Substitutions in a nanobody against a SET domain lysine methyltransferase

The target was a SET domain-containing protein-lysine N-methyltransferase: MDVSTYISQKGKKGAKSKIEGRGLLAVKPIKKGEIVAIKGGHIIDWETLKKHEKLIGASYLQIADDFILAPLTKSEIDKVMMFLNHSCSPNVGVRGEITFVAMRDIKAGEELTIDYAMIDDNNYRMKCSCGARNCRKVVTGKDWKRKDLQRKYGNYFSTFLLAKIKREK

The starting nanobody, numbered sequentially along its chain, was: EVQLVESGGGLVQAGGSLRLSCAASGSFHRIPLRGWYRQAPGKQRVVVASIGLLQSTLYSNSVKGRFTISRDNAKNTVYLQMNSLKPEDTAVYYCWLKSRSNDEYWGQGTQVTVSS

Co-folded model of the target and the binder:
Amino acid sequence: MDVSTYISQKGKKGAKSKIEGRGLLAVKPIKKGEIVAIKGGHIIDWETLKKHEKLIGASYLQIADDFILAPLTKSEIDKVMMFLNHSCSPNVGVRGEITFVAMRDIKAGEELTIDYAMIDDNNYRMKCSCGARNCRKVVTGKDWKRKDLQRKYGNYFSTFLLAKIKREK
Amino acid sequence: EVQLVESGGGLVQAGGSLRLSCAASGSFHRIPLRGWYRQAPGKQRVVVASIGLLQSTLYSNSVKGRFTISRDNAKNTVYLQMNSLKPEDTAVYYCWLKSRSNDEYWGQGTQVTVSS
């Protein structure tokens, strides 16, 4: 039986995105605090990701320094993917490691987005064209270290990142 | 929409070097898988090298030790440094990108010709 991600019935995954390719779209209003997704996948390490990188690509969620959730078969890729694009002005945050919640009331028609600073601690770096007025232009796997983002997102970081933020104070 | 713009191909003597570049337009919020494929005359398109998350790399056996793939994620650009070129490396080289949403994109191709 394939692993899968829960997506709220108020969201439509795989819809055309104004940010990048396909995204997650609110098709009904979503209240602050509502769960929009609960990420599934196999628990693997970075070495296993490297071995399967053609299959997995970027279809993973980091849940600890050394561990990630990812698909391991072709049939799992779309079932596991949340289609949550990055925005520098997001409307989704993290509760725990795998639960994604609305950080504000979200209207039908809005794209559901997250700032990847709330979920990543790795070495990636790339251009950002999310369209937000406050766009950082470059997004990295170390953005969780930024004090302005720590204040902005509060407890909406994944738990392993919250622990790291606390240790570095 | 994603567009890939290749550069750096051309004619070179055997034993020489070329550096291919491929810039991707658009926004990528997760590191996409990037790569280079090549198609020699009368043959099928085959993988040459790929680079993905955290700069992990994979090379075909025919190019290991001679070719190096790298990326600059801030510029959305992937490079292929080709050293010790052989006539057998003569081919059209295609830039490749696999997005976070599992969509694939290809460049127009750039000719590399290695004379003996």

All structures and binding outcomes here came from computation, and none was measured.

Mutant 1. Ile31Leu/Leu33Met/Asp103His made the binder bind worse in prediction than the starting design, which served as the baseline. In CDR1, Ile31 had packed on the target's Tyr124 and Leu33 on its Glu53 and Lys54, while Asp103 in CDR3 had formed a salt bridge with its Arg22. The mutant could not be placed reliably, and no one substitution could be blamed.

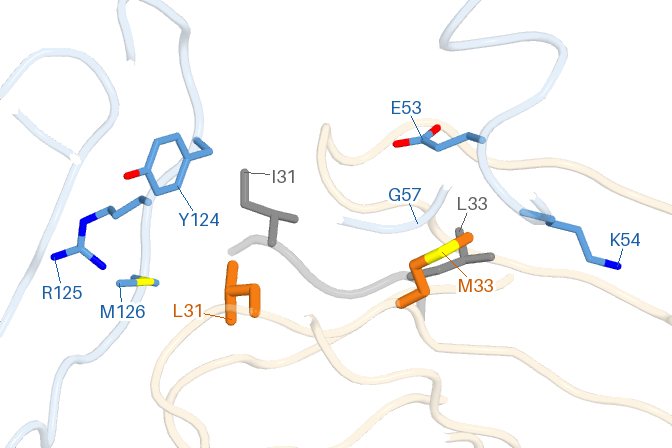
Leu33Met and Ile31Leu near target Glu53, Lys54 and Tyr124, with old side chains in gray, new ones in orange and target residues in blue. These views use one predicted model apiece and draw its polar contacts as dashes; the description keeps to bonds found in a majority of the models.

Mutant 2. The Arg100Tyr variant was expected to bind on par with the baseline, which was kept. This CDR3 arginine had packed on the target's Ala58, Phe83 and Leu84 and hydrogen-bonded to Tyr116 and the Leu84 backbone. Tyrosine retained only Ala58, and the binder's His29 stopped packing on target Glu20. That these losses cost nothing evident suggested that arginine contributed less than its contacts implied.

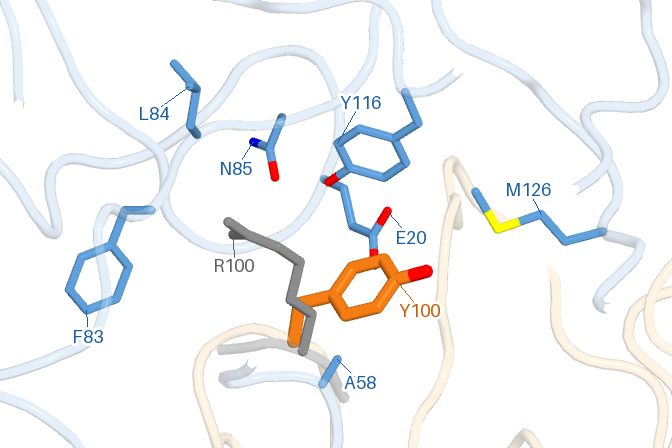
Arg100Tyr among target Ala58, Phe83, Leu84 and Tyr116.

Mutant 3. Carrying Phe28Val, the modelled complex appeared about as stable as the baseline, and the substitution was not adopted. The CDR1 phenylalanine had rested against the target's Glu20, which the shorter valine only grazed. An aromatic ring against this charged loop residue probably added little.

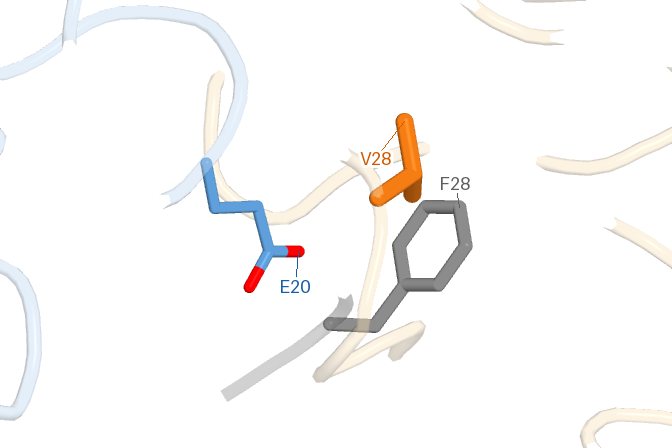
Phe28Val beside target Glu20, with the old binder laid onto the new pose.

Mutant 4. Relative to the baseline, Ser27Thr/Gly52Glu/Ser56Arg gave a poorer predicted binder. Ser27 in CDR1 had lain against the target's Ser129. In CDR2, Gly52 had just reached the target's Glu53, and Ser56 had hydrogen-bonded to it while packing on Lys50. No dependable pose emerged. A glutamate close to Glu53 or an arginine close to Lys50 could have caused repulsion, but neither was tested alone.

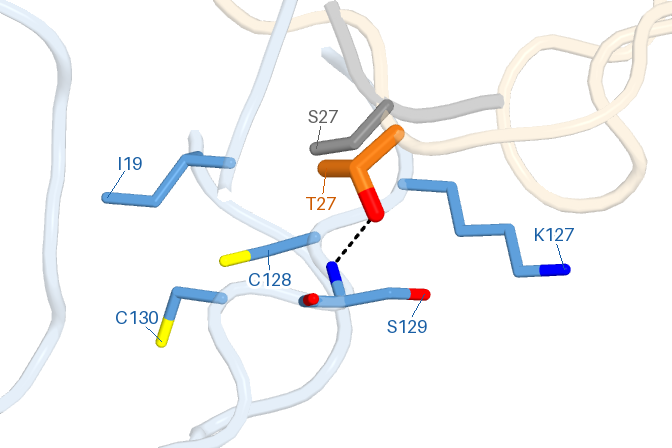
Ser27Thr near target Ile19, Cys128, Ser129 and Cys130.

Mutant 5. With Asp103Phe in place, predicted binding was weaker than for the baseline. Phenylalanine could not replace the aspartate's salt bridge to the target's Arg22, and the model no longer settled on a convincing complex. As a lone substitution, it pointed to that charge pair as an anchor for CDR3.

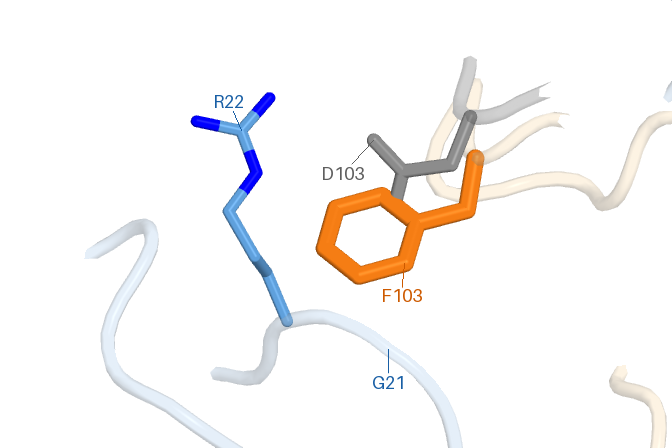
Asp103Phe beside target Gly21 and Arg22.

Mutant 6. Arg100Gln was predicted to make the nanobody bind better, and it became the baseline. Glutamine gave up the contacts with the target's Ala58, Phe83 and Leu84, but kept a hydrogen bond to Tyr116 and packed against it. Elsewhere, the binder's His29 gained packing on target Ser129, and its Leu53 on target Tyr124. A shorter, neutral side chain that still bonded to Tyr116 may have let the neighboring loops seat better.

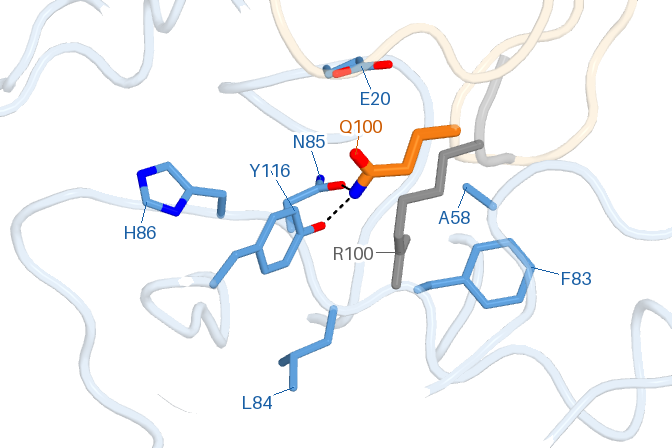
Arg100Gln among target Phe83, Leu84, Asn85 and Tyr116.

Mutant 7. The His29Tyr/Leu33Glu/Ser56Thr variant was expected to bind more strongly than the baseline, and all three substitutions were carried forward. In CDR1, His29 had touched the target's Ile19 and Ser129, whereas tyrosine packed on His86, Tyr116 and Met126, a patch suited to an aromatic ring. Glu33 gave up leucine's packing on target Glu53 but added a salt bridge to Lys54. Thr56 kept serine's hydrogen bond to target Glu53 without its packing on Lys50. The binder also gained contacts with the target's Ile19, Leu49 and Ser129, while its Asn102 drew away from Ile77 and Met81 and its Tyr37 lost a bond to Lys54. The gain could not be apportioned among the three.

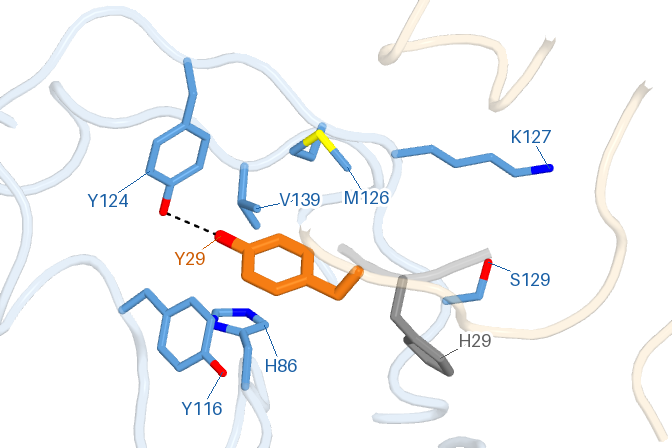
His29Tyr among target His86, Tyr116, Met126 and Ser129.

Mutant 8. Carrying Leu54Asn, the modelled complex appeared less stable than the baseline. The CDR2 leucine had packed on Leu49 and Glu53 of a target helix, with its backbone hydrogen-bonded to Glu53. Asparagine made no lasting contact, and the binder's Gly26 and Ser27 lost their hold on target Ser129 and Ile19, respectively. This face of the helix seemed to prefer a hydrophobic partner to a polar amide.

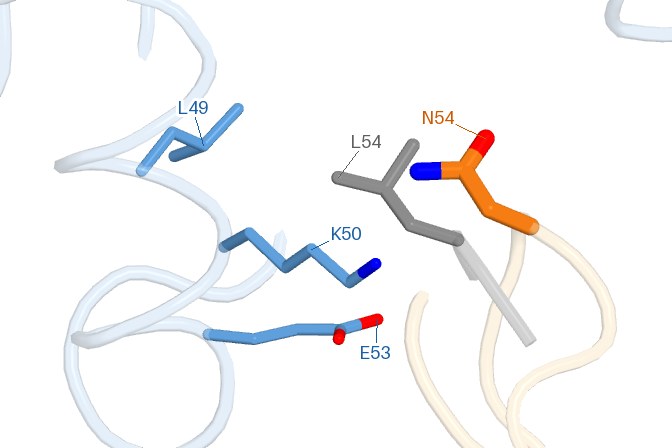
Leu54Asn against target Leu49, Lys50 and Glu53.

Mutant 9. Relative to the baseline, Thr56Asp made the nanobody a far poorer binder in prediction. The threonine had hydrogen-bonded to the target's Glu53, and with aspartate no credible pose was found. Replacing a hydroxyl donor with a carboxylate probably turned that bond into repulsion between two acids.

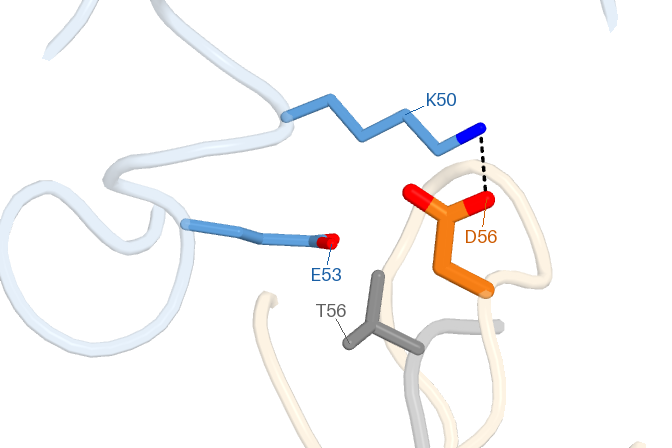
Thr56Asp beside target Lys50 and Glu53.

Mutant 10. With Tyr29Val/Thr56Trp/Asp103Trp in place, computed binding was weaker than for the baseline. Val29 still packed on the target's His86 and Tyr116, exchanging Met126 for Tyr124 and Val139. Trp56 lay on target Glu53 and Lys54 without threonine's hydrogen bond, and Trp103 lay on Gly21 and Arg22 without the salt bridge. The binder's Ser99 and Ser101 gained bonds to target Glu20. The new contacts apparently failed to repay the lost ones, although the three effects were not separated.

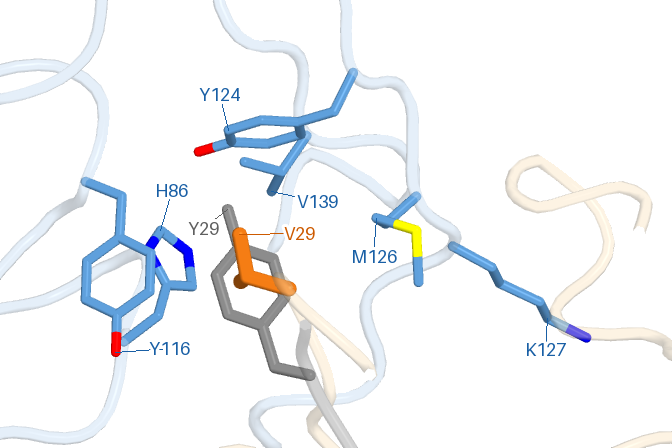
Tyr29Val among target His86, Tyr116, Tyr124, Met126 and Val139.

Mutant 11. Leu58Asp/Gln100Pro/Asp103Gly made the binder bind worse than the baseline in the model. Asp58 in CDR2 turned leucine's packing on the target's Lys54 into a salt bridge. However, Pro100 only touched target Ala58, where glutamine had bonded to Asn85 and Tyr116, and Gly103 lost Arg22. The binder's Tyr29 also slipped off target His86. Any benefit of the new charge pair may have been hidden by the losses in CDR3.

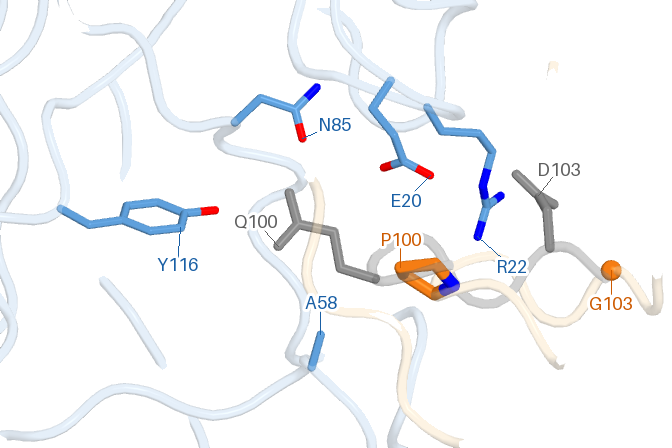
Gln100Pro and Asp103Gly near target Arg22, Ala58, Asn85 and Tyr116.

Mutant 12. The Ser50Gly variant was predicted to show weaker binding than the baseline. The CDR2 serine had hydrogen-bonded to the target's Lys54, and glycine made no persistent contact. The binder's Glu33 lost its salt bridge to the same lysine, and its Leu58 no longer packed there, so the hydroxyl may have held Lys54 in position for both.

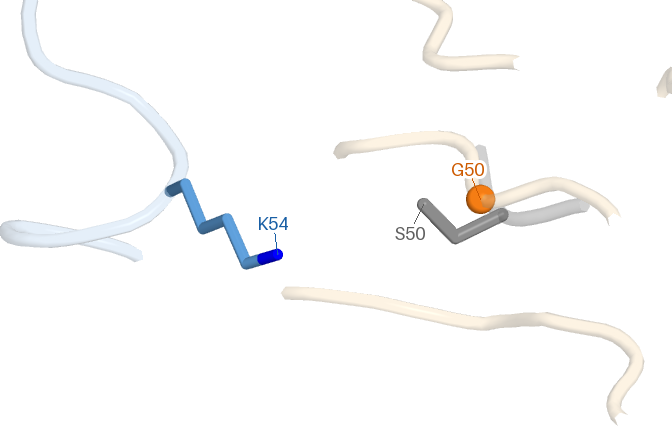
Ser50Gly beside target Lys54.

Mutant 13. Carrying Asn102Leu, the predicted complex appeared about as stable as the baseline, which stayed unchanged. The CDR3 asparagine had only brushed the target's Ile77 and Met81. Leucine packed on Met81, a reasonable hydrophobic match, but the binder's Leu58 lost contact with target Lys54. The added packing was either minor or offset.

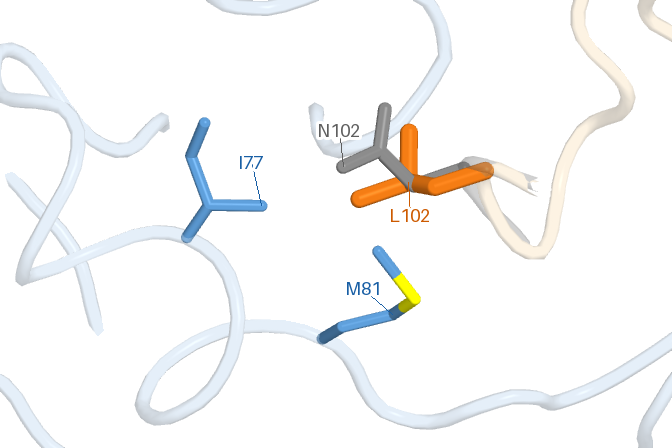
Asn102Leu near target Ile77 and Met81.

Mutant 14. Relative to the baseline, Tyr105Arg gave a poorer predicted binder. The CDR3 tyrosine had scarcely reached the target's Gly21, and arginine held no contact. The binder's Gly26 and Leu58 also lost their contacts with target Ser129 and Lys54. So marginal a local contact did not explain the result, though the tyrosine may have supported the shape of its own loop.

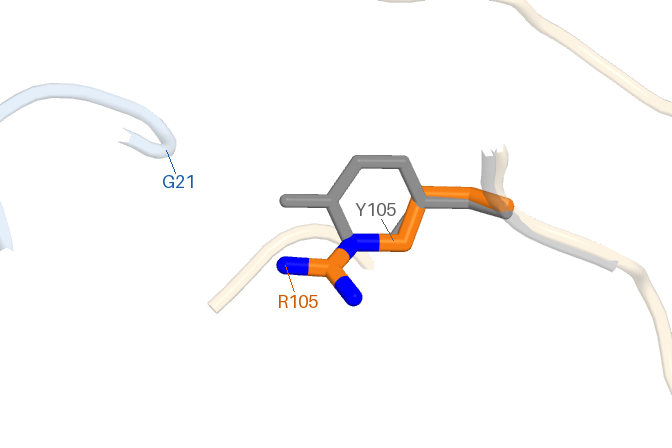
Tyr105Arg near target Gly21.

Mutant 15. With Glu33Leu/Gln100Tyr/Asp103Gly in place, predicted binding was far weaker than for the baseline. The substitutions replaced the partners of the target's Lys54, of its Asn85 and Tyr116, and of its Arg22, and no trustworthy pose remained. Leu33 and Tyr100 had been tolerated together in mutant 2, with Asp103 present, so stripping these polar anchors simultaneously was a plausible cause.

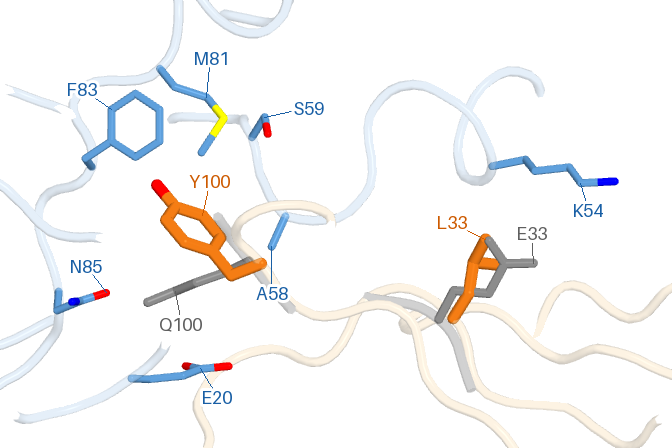
Gln100Tyr and Glu33Leu near target Lys54, Ala58, Phe83 and Asn85.

Mutant 16. Ser50Tyr was predicted to make the nanobody bind worse than the baseline. Tyrosine packed on the target's Lys54 in place of serine's hydrogen bond. The binder's Leu53 and Leu54 gained contacts with target Gly57 and Trp46, while CDR1 lost contacts with Ile19 and Ser129. Taken with the glycine result, this suggested that position 50 needed a small side chain able to bond to the lysine.

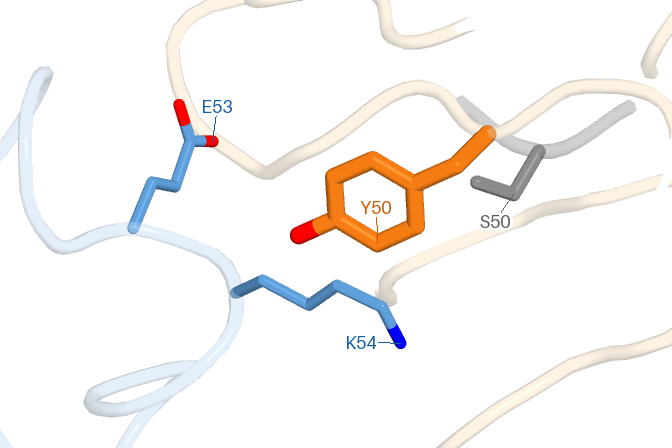
Ser50Tyr beside target Glu53 and Lys54.

Mutant 17. The Gly52Leu variant was expected to bind more strongly than the baseline and replaced it. Glycine had hardly reached the target's Glu53 and Lys54, whereas leucine packed on both, probably filling a gap along their aliphatic stems without adding charge. The binder's Arg30 and Leu53 gained packing on target Ala58, and Arg30 bonded to the Tyr60 backbone. The binder's Gly26 and Ser27 again lost their contacts with target Ser129 and Ile19, so these appeared dispensable.

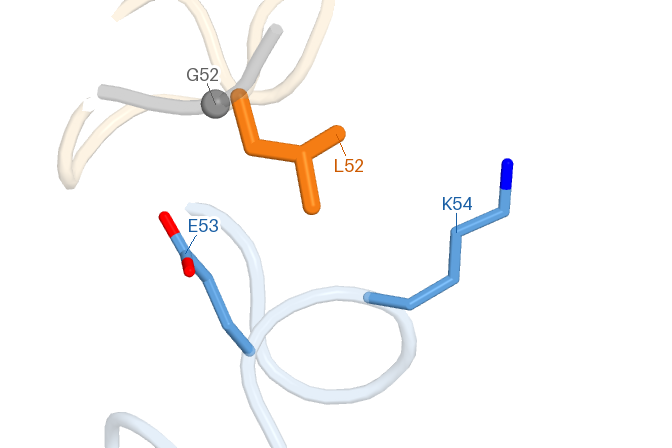
Gly52Leu against target Glu53 and Lys54.

Mutant 18. Carrying Leu52Ile/Leu54Ala/Gln100Gly, the modelled complex appeared far less stable than the baseline. Leu52 had packed on the target's Glu53 and Lys54, Leu54 had covered its Leu49, Lys50 and Glu53, and Gln100 had bonded to its Asn85 and Tyr116. The mutant could not be positioned with confidence. Truncating two contact side chains was a likely cause, leaving the effect of the beta-branched isoleucine unknown.

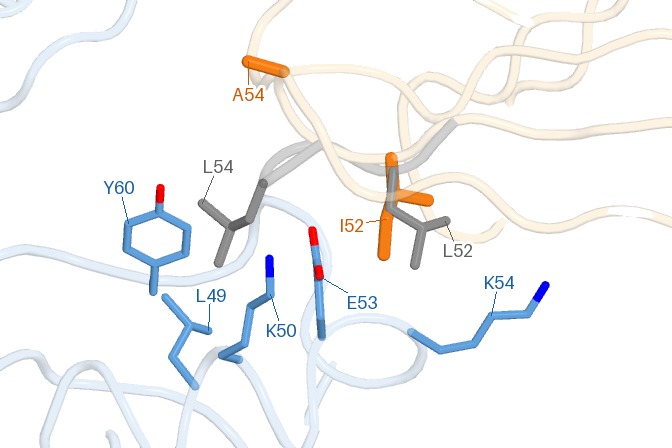
Leu54Ala and Leu52Ile near target Leu49, Lys50, Glu53 and Lys54, with the variant laid onto the earlier design's pose.

The best design overall was mutant 17, which carried His29Tyr/Leu33Glu/Gly52Leu/Ser56Thr/Arg100Gln. It was predicted to bind far better than the starting nanobody, although confidence in its interface was only moderate.

Its sequence was: EVQLVESGGGLVQAGGSLRLSCAASGSFYRIPERGWYRQAPGKQRVVVASILLLQTTLYSNSVKGRFTISRDNAKNTVYLQMNSLKPEDTAVYYCWLKSQSNDEYWGQGTQVTVSS

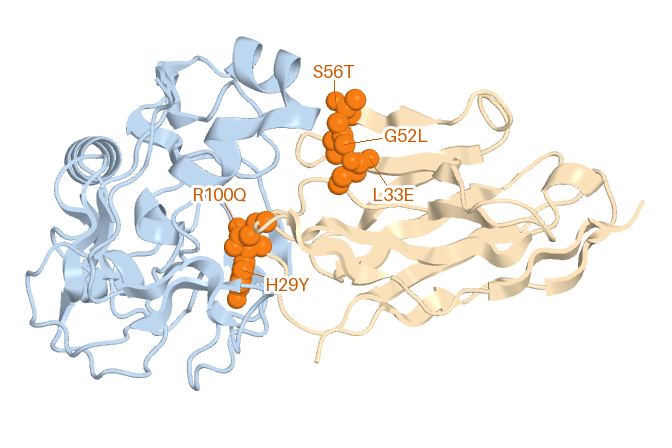
The whole final complex, with the target in pale blue, the binder in pale orange and the side chains that differ from the start as orange spheres.

The predictions favored a mixed hydrophobic and polar grip on the target helix spanning Leu49 to Lys54. Leucines at binder positions 52 and 54 supplied the packing, while small hydroxyl side chains suited position 50, facing the target's Lys54, and position 56, facing its Glu53. In CDR3, they favored an acid at 103 against target Arg22 and a neutral amide at 100 against Asn85 and Tyr116. In CDR1, tyrosine at 29 on the target's His86, Tyr116 and Met126 and glutamate at 33 against its Lys54 were favored, but only as a group with Thr56. The binder's Arg30, salt-bridged to target Asp120, and its framework Asn73, bonded to the backbone of Arg125 and Lys127, also took part but were never varied.

The predictions argued most strongly against an acid at binder position 56 and against removing several anchors at once. They also disfavored asparagine at 54, glycine or tyrosine at 50, arginine at 105, and an aromatic ring in place of the acid at 103. The substitutions tried at 28 and 102 made little predicted difference.